The target is general transcription and DNA repair factor IIH subunit TFB5, from Magnoliopsida.

Target sequence: MVNATKGLFVSCDIPMAQFIVNLNASLPAAHKFIIHVLDSTHFFVQPDVAGMIRSAISEFRDQNSYEKPT

Starting antibody Fv, numbered sequentially along each chain: VH: EVKLVESGGGLVQPGGSLKLSCATSGFTFSDADMYWVRQNSEKRLEWVAFINWDGSEKFYADIVKGRFTISRDNAKNTLYLQMSRLKSEDTAMYYCTRAMMSISIYDHIPGILEDWGQGTLVTVSA VL: DIQMTQTTSSLSASLGDRVTISCRASQDISNYLNWYQQKPDGTVKLLIFYASTLYSGVPSRFSGSGSGTDYSLTISNLEQEDIATYFCQQSRKRPYTFGGGTKLEIL

Folding the sequences together gives this model.
């Protein structure tokens, strides 16, 4: 059966990219979630890790003040 | 299988109104960000409106702002476009599209259009 | 707004050929470039996203390349089913604009 959600497109900065790469590397082969490394700050990942990635981003934002582009 | 089925298009006079619907199935609609995109008679594509998964964010192309309203009913798995004060330049095939799920550390609206419906034709003619 | 230009509006080729469709942005879009196929019946499908990433279920004879402002879609080994119009679209900066399309005909 074809999965209706093929993956999750992730766009981040260098620190978050390093976190994602390190987390993926720490997992057993069966639990690796990176489908494609698109470039140093862009990934296509298994959709089931969306919650984990959103939580990591939220925690990062809560610890820091950001001036965001509009 | 993902299905997006638009309806509600038709012939309308300038100044008139029309409400488009997009019935969805084959995915969790309440998780998906959605767009309306239109194609004119010269085959040019342009985005029209955006709505995020829970309806808390909506954006419109400048040319339709104030005249069109995008909405969704997550209980019915249906996307809507209410069009008012229609002009001849609004004549187009209107497509319902599902944006690819995405996460950005920045405030970025998803822009990759993963699934498209068949379209519904709107003709505005005097 | 970022203008997307496909200077070739129509091209013809033979079965088995390799064709390249060009797309140019008016400013750097940093690989936020997507390709769509519109069949003659109006059906639209995503082919390539983020310049070069092949979407699931798309035949490997499709490939994308480029960077900055200049991007290309290459179709190798043309098949009859490749008769379609091909659109590029930038997703770097709203409004996410489309190129004018390139209609492919097979001789």

Every structure and binding verdict here comes from computation, not experiment.

The first mutant is VH M101E + I105T, in CDR-H3. M101 touches target L8, while I105 contacts target C12 and I57. Predicted affinity falls sharply. E101 forms a salt bridge with target R54 and T105 hydrogen-bonds to target D13, but the bridge from VH D107 to target R61 disappears. The new polar contacts probably cannot repay that loss and the cost of shedding water.

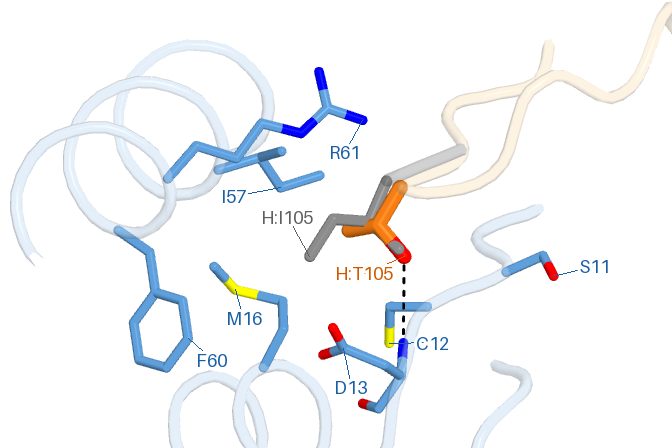
VH I105T near target C12, D13 and M16, with the old side chain gray, the new one orange and target residues blue. Only one of the repeated predictions is pictured each time, with dashes for its possible hydrogen bonds; the description keeps to bonds found in a majority of the models.

VH S104P + E114Y replaces CDR-H3 residues that only graze the target, S104 at S11 and R61, E114 at A4 and K6. The pair is predicted to be severely damaging, and no reliable complex emerges. Proline may distort the backbone that pairs with the target's F9–S11 strand, though tyrosine's bulk could also contribute.

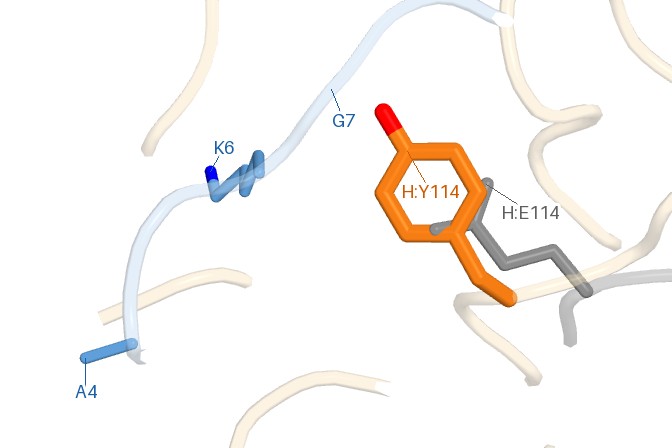
VH E114Y near target A4 and K6.

In VH R98H + VL Y50T, the original CDR-H3 arginine hydrogen-bonds to target A4's backbone. The CDR-L2 tyrosine lies against target F9 and L38 and hydrogen-bonds to D39 and H42. Predicted binding is much weaker, with the binder's placement uncertain. Threonine is probably too short to reproduce the tyrosine's contacts.

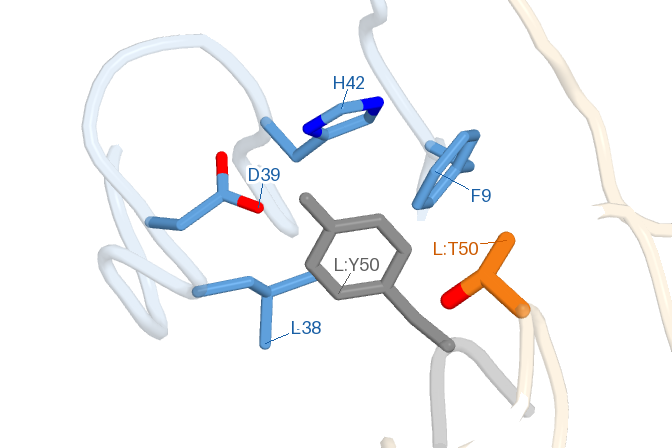
VL Y50T with target F9, L38, D39 and H42.

VH Y106V + I112L alters CDR-H3, where Y106 skims target C12, D13 and R61, and I112 rests on target F9. These substitutions are expected to hurt. V106 merely brushes target S11, L112 has no stable contact, and VH I105 loses its backbone hydrogen bond to target R61. Both shapes may matter to the loop's fit.

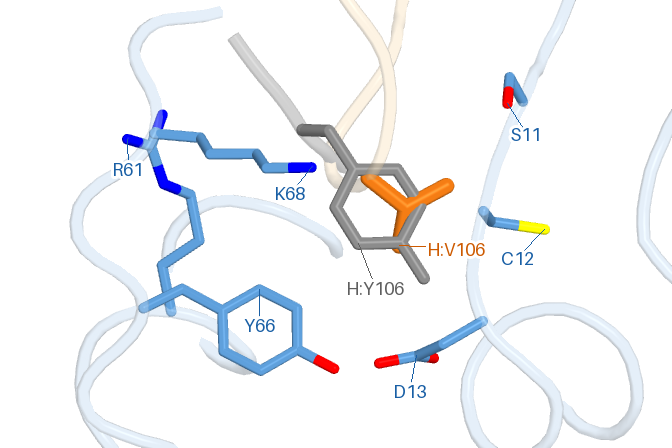
VH Y106V near target S11, C12 and D13.

Next comes VH S102R + D107L, also in CDR-H3. S102 touches target F9, and D107 forms the salt bridge with target R61. Predicted affinity drops steeply, and the complex cannot be modelled with confidence. Leucine cannot pair with a charge, and arginine may crowd a small site.

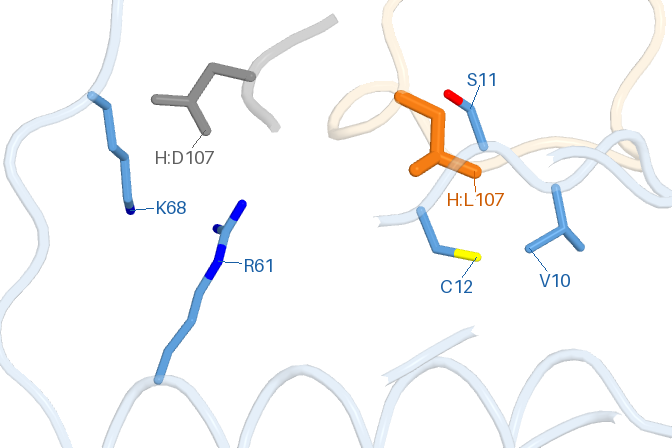
VH D107L laid onto the earlier design's pose, near target R61 and K68.

VH I103F + E114D pairs the peripheral glutamate with a CDR-H3 isoleucine nestled between the target's strand residue L8 and helix residues A50, I53 and R54. The mutant is predicted to be advantageous and becomes the running best. F103 keeps those contacts and reaches target I57, VH P110 meets target F9, and D114 makes no lasting contact. Fuller packing of this largely hydrophobic pocket is a plausible, though unisolated, cause.

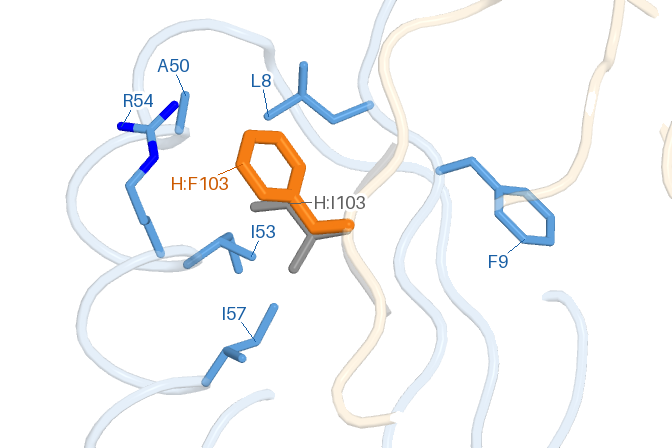
VH I103F among target L8, A50, I53, R54 and I57.

VL Y32A + L54V changes a CDR-L1 tyrosine that covers target F9 and hydrogen-bonds to H42, plus a CDR-L2 leucine at the edge of target H36. Predicted binding weakens greatly. V54 remains marginal, A32 loses contact, and VH F103 slips from target A50 and I53. The tyrosine may help seat the whole Fv.

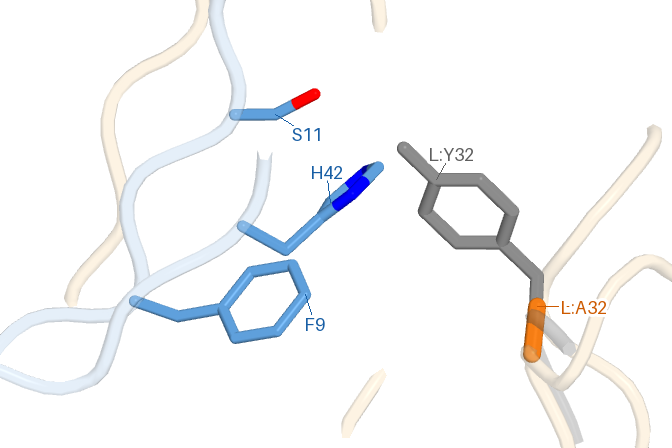
VL Y32A with target F9, S11 and H42.

VH I105V + VL Y32D varies that tyrosine alongside the isoleucine, which now touches target C12, D13 and F60. A large fall in predicted affinity follows. V105 contacts target C12 and M16, D32 scarcely reaches target F9, and VH 104 and 105 lose their backbone hydrogen bonds to target R61. Aspartate, like alanine, seems a poor replacement for the ring.

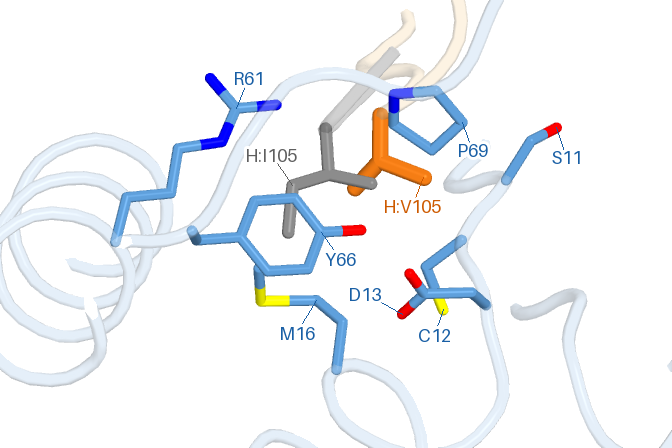
VH I105V near target C12, D13, M16 and R61.

VH F103T + S104F exchanges the pocket phenylalanine and the serine whose backbone bonds to target R61. The combination is predicted to be damaging. T103 touches target L8, V10 and R54 but leaves A50, I53 and I57, while F104 lies against target F9 and S11. The neighbouring ring apparently cannot compensate for an underfilled pocket.

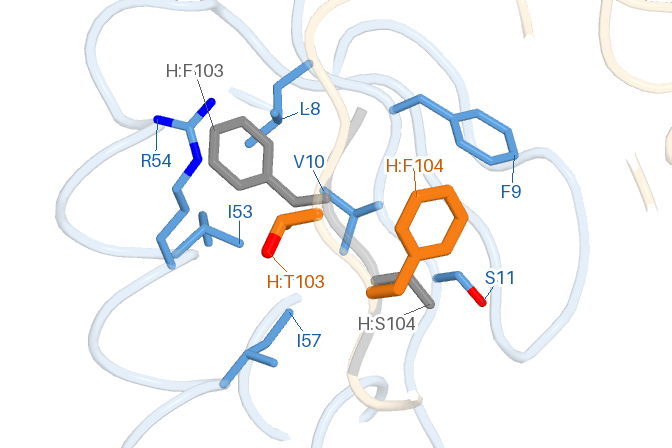
VH F103T + S104F with target L8, F9, S11 and R54.

With VH F103V + I105L, both the pocket residue and the isoleucine beside target C12, D13 and F60 stay hydrophobic. Predicted binding is weaker. V103 misses target A50 and I53, and L105 gives up target F60 and the bond to R61. Reach and shape appear to matter beyond hydrophobicity.

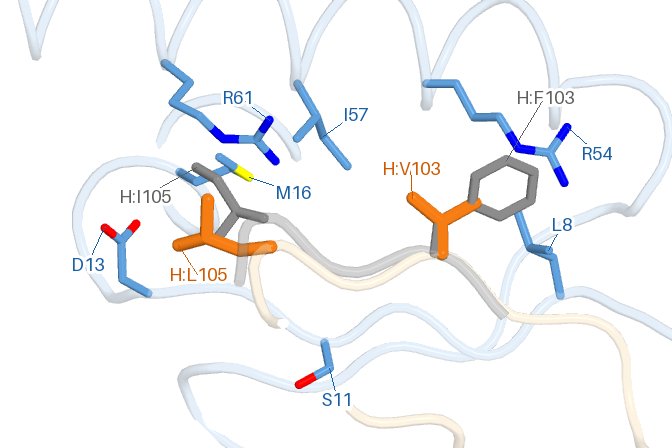
VH F103V + I105L with target L8, D13, R54 and I57.

VH S102A + F103L replaces the serine against target F9 and the phenylalanine in the pocket. Predicted affinity rises, making this the running best. A102 stays on target F9, L103 retains target L8, A50, I53 and R54 without I57, and VH Y106 gains target D13. Alanine may suit the aromatic surface better, or leucine may fit more comfortably, but the contacts do not say which.

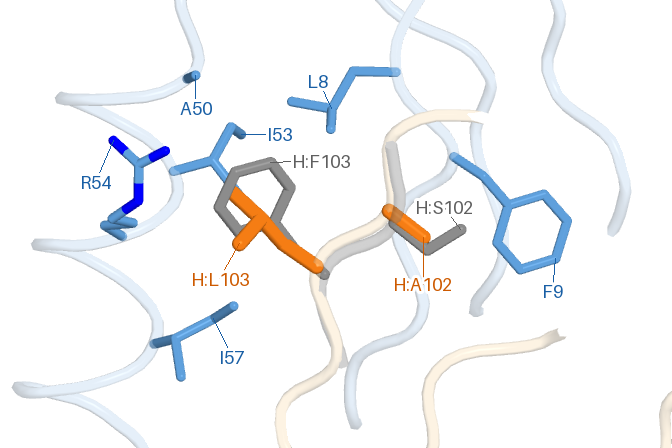
VH S102A + F103L with target L8, F9, A50, I53 and R54.

In VH I105K + VL Y55H, the outgoing isoleucine contacts target C12, F60 and R61, and the CDR-L2 tyrosine leans on target K6. The pair is expected to hurt badly. K105 trades its packing for contact and a salt bridge with target D13, while H55 disengages. An exposed charge pair probably repays little of the lost packing.

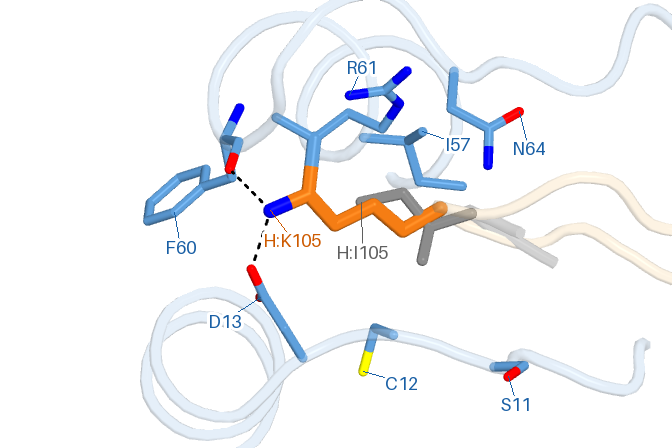
VH I105K near target C12, D13, F60 and R61.

VH I105T + VL Y55A revisits the same residues and their contacts. Predicted binding is far weaker. T105 touches target C12, M16 and I57 and bonds to D13's backbone, while A55 loses target K6. VH R98 approaches that like-charged lysine, and VH D107 loses its salt bridge, as it did with the earlier T105. Threonine may reposition the loop.

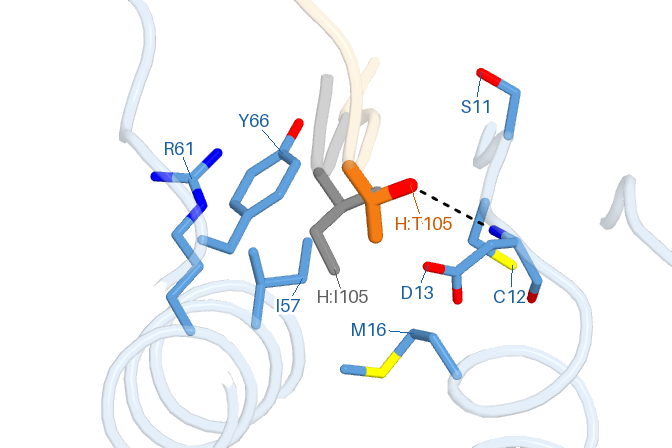
VH I105T near target C12, D13, M16 and I57.

VH Y106F + I112L changes the tyrosine now resting on target C12, D13 and K68 and the isoleucine on target F9. Predicted affinity falls a long way. F106 shows only a backbone hydrogen bond to target R61, and L112 again detaches. The hydroxyl may suit this polar patch, but both Y106 mutants carry I112L, so the effects cannot be separated.

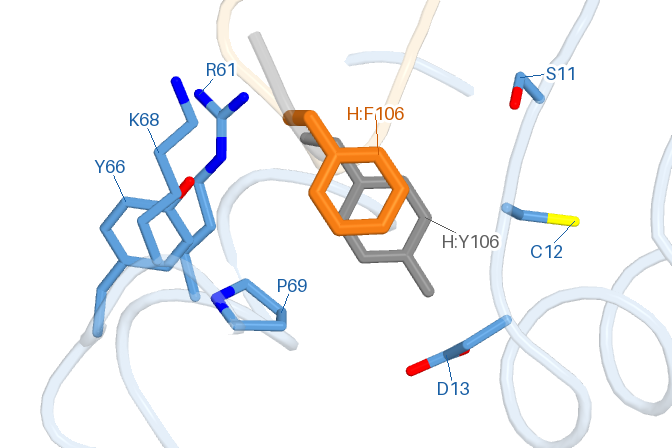
VH Y106F near target C12, D13, R61 and K68.

VH R98M + L103W substitutes the arginine, now just grazing target A4 and T5, and the pocket leucine. The prediction is for heavy damage. M98 makes no persistent contact, and W103 shifts to target V10, R54 and I57, away from L8, A50 and I53. Tryptophan is probably too large, and new salt bridges from VH D114 and D115 to target K6 evidently do not compensate.

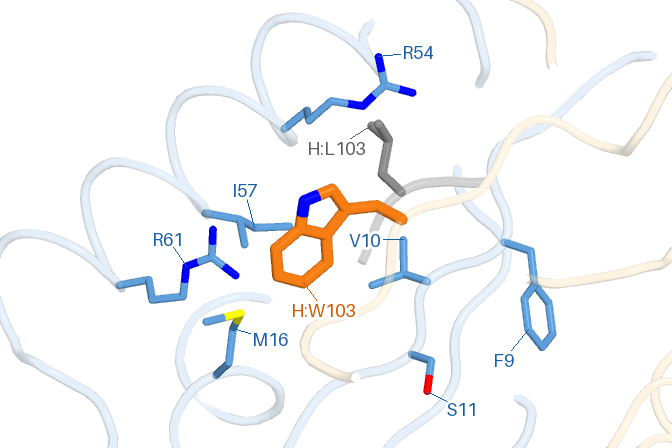
VH L103W near target V10, R54 and I57.

The best design overall carries VH S102A + I103L + E114D, with a confidently modelled interface and stronger predicted binding than the start.

Its sequence: VH: EVKLVESGGGLVQPGGSLKLSCATSGFTFSDADMYWVRQNSEKRLEWVAFINWDGSEKFYADIVKGRFTISRDNAKNTLYLQMSRLKSEDTAMYYCTRAMMALSIYDHIPGILDDWGQGTLVTVSA VL: DIQMTQTTSSLSASLGDRVTISCRASQDISNYLNWYQQKPDGTVKLLIFYASTLYSGVPSRFSGSGSGTDYSLTISNLEQEDIATYFCQQSRKRPYTFGGGTKLEIL

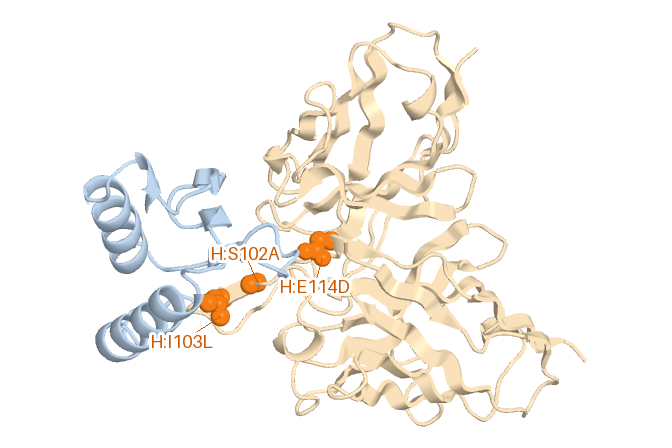
The final complex, with the target pale blue, the binder pale orange and side chains differing from the start as orange spheres.

Although every substitution was tried in a pair, the predictions favor a consistent arrangement. The backbone of VH 101, 103 and 105 pairs with target F9 and S11. VH 103 needs a hydrophobic side chain that reaches target A50 and I53, as leucine, phenylalanine and isoleucine do, whereas threonine, valine and tryptophan miss them. VH 102 is best kept small, and VH 105 as isoleucine. Around the loop, the predictions favor retaining VH Y106 by target D13, VH D107 opposite target R61, and VH I112 against target F9. VL Y32 and Y50 supply rings for target F9 and hydroxyls for H42, while VL Y55 covers target K6. The changes to avoid are shrinking these tyrosines, putting proline in the pairing segment, and trading hydrophobic packing for new salt bridges.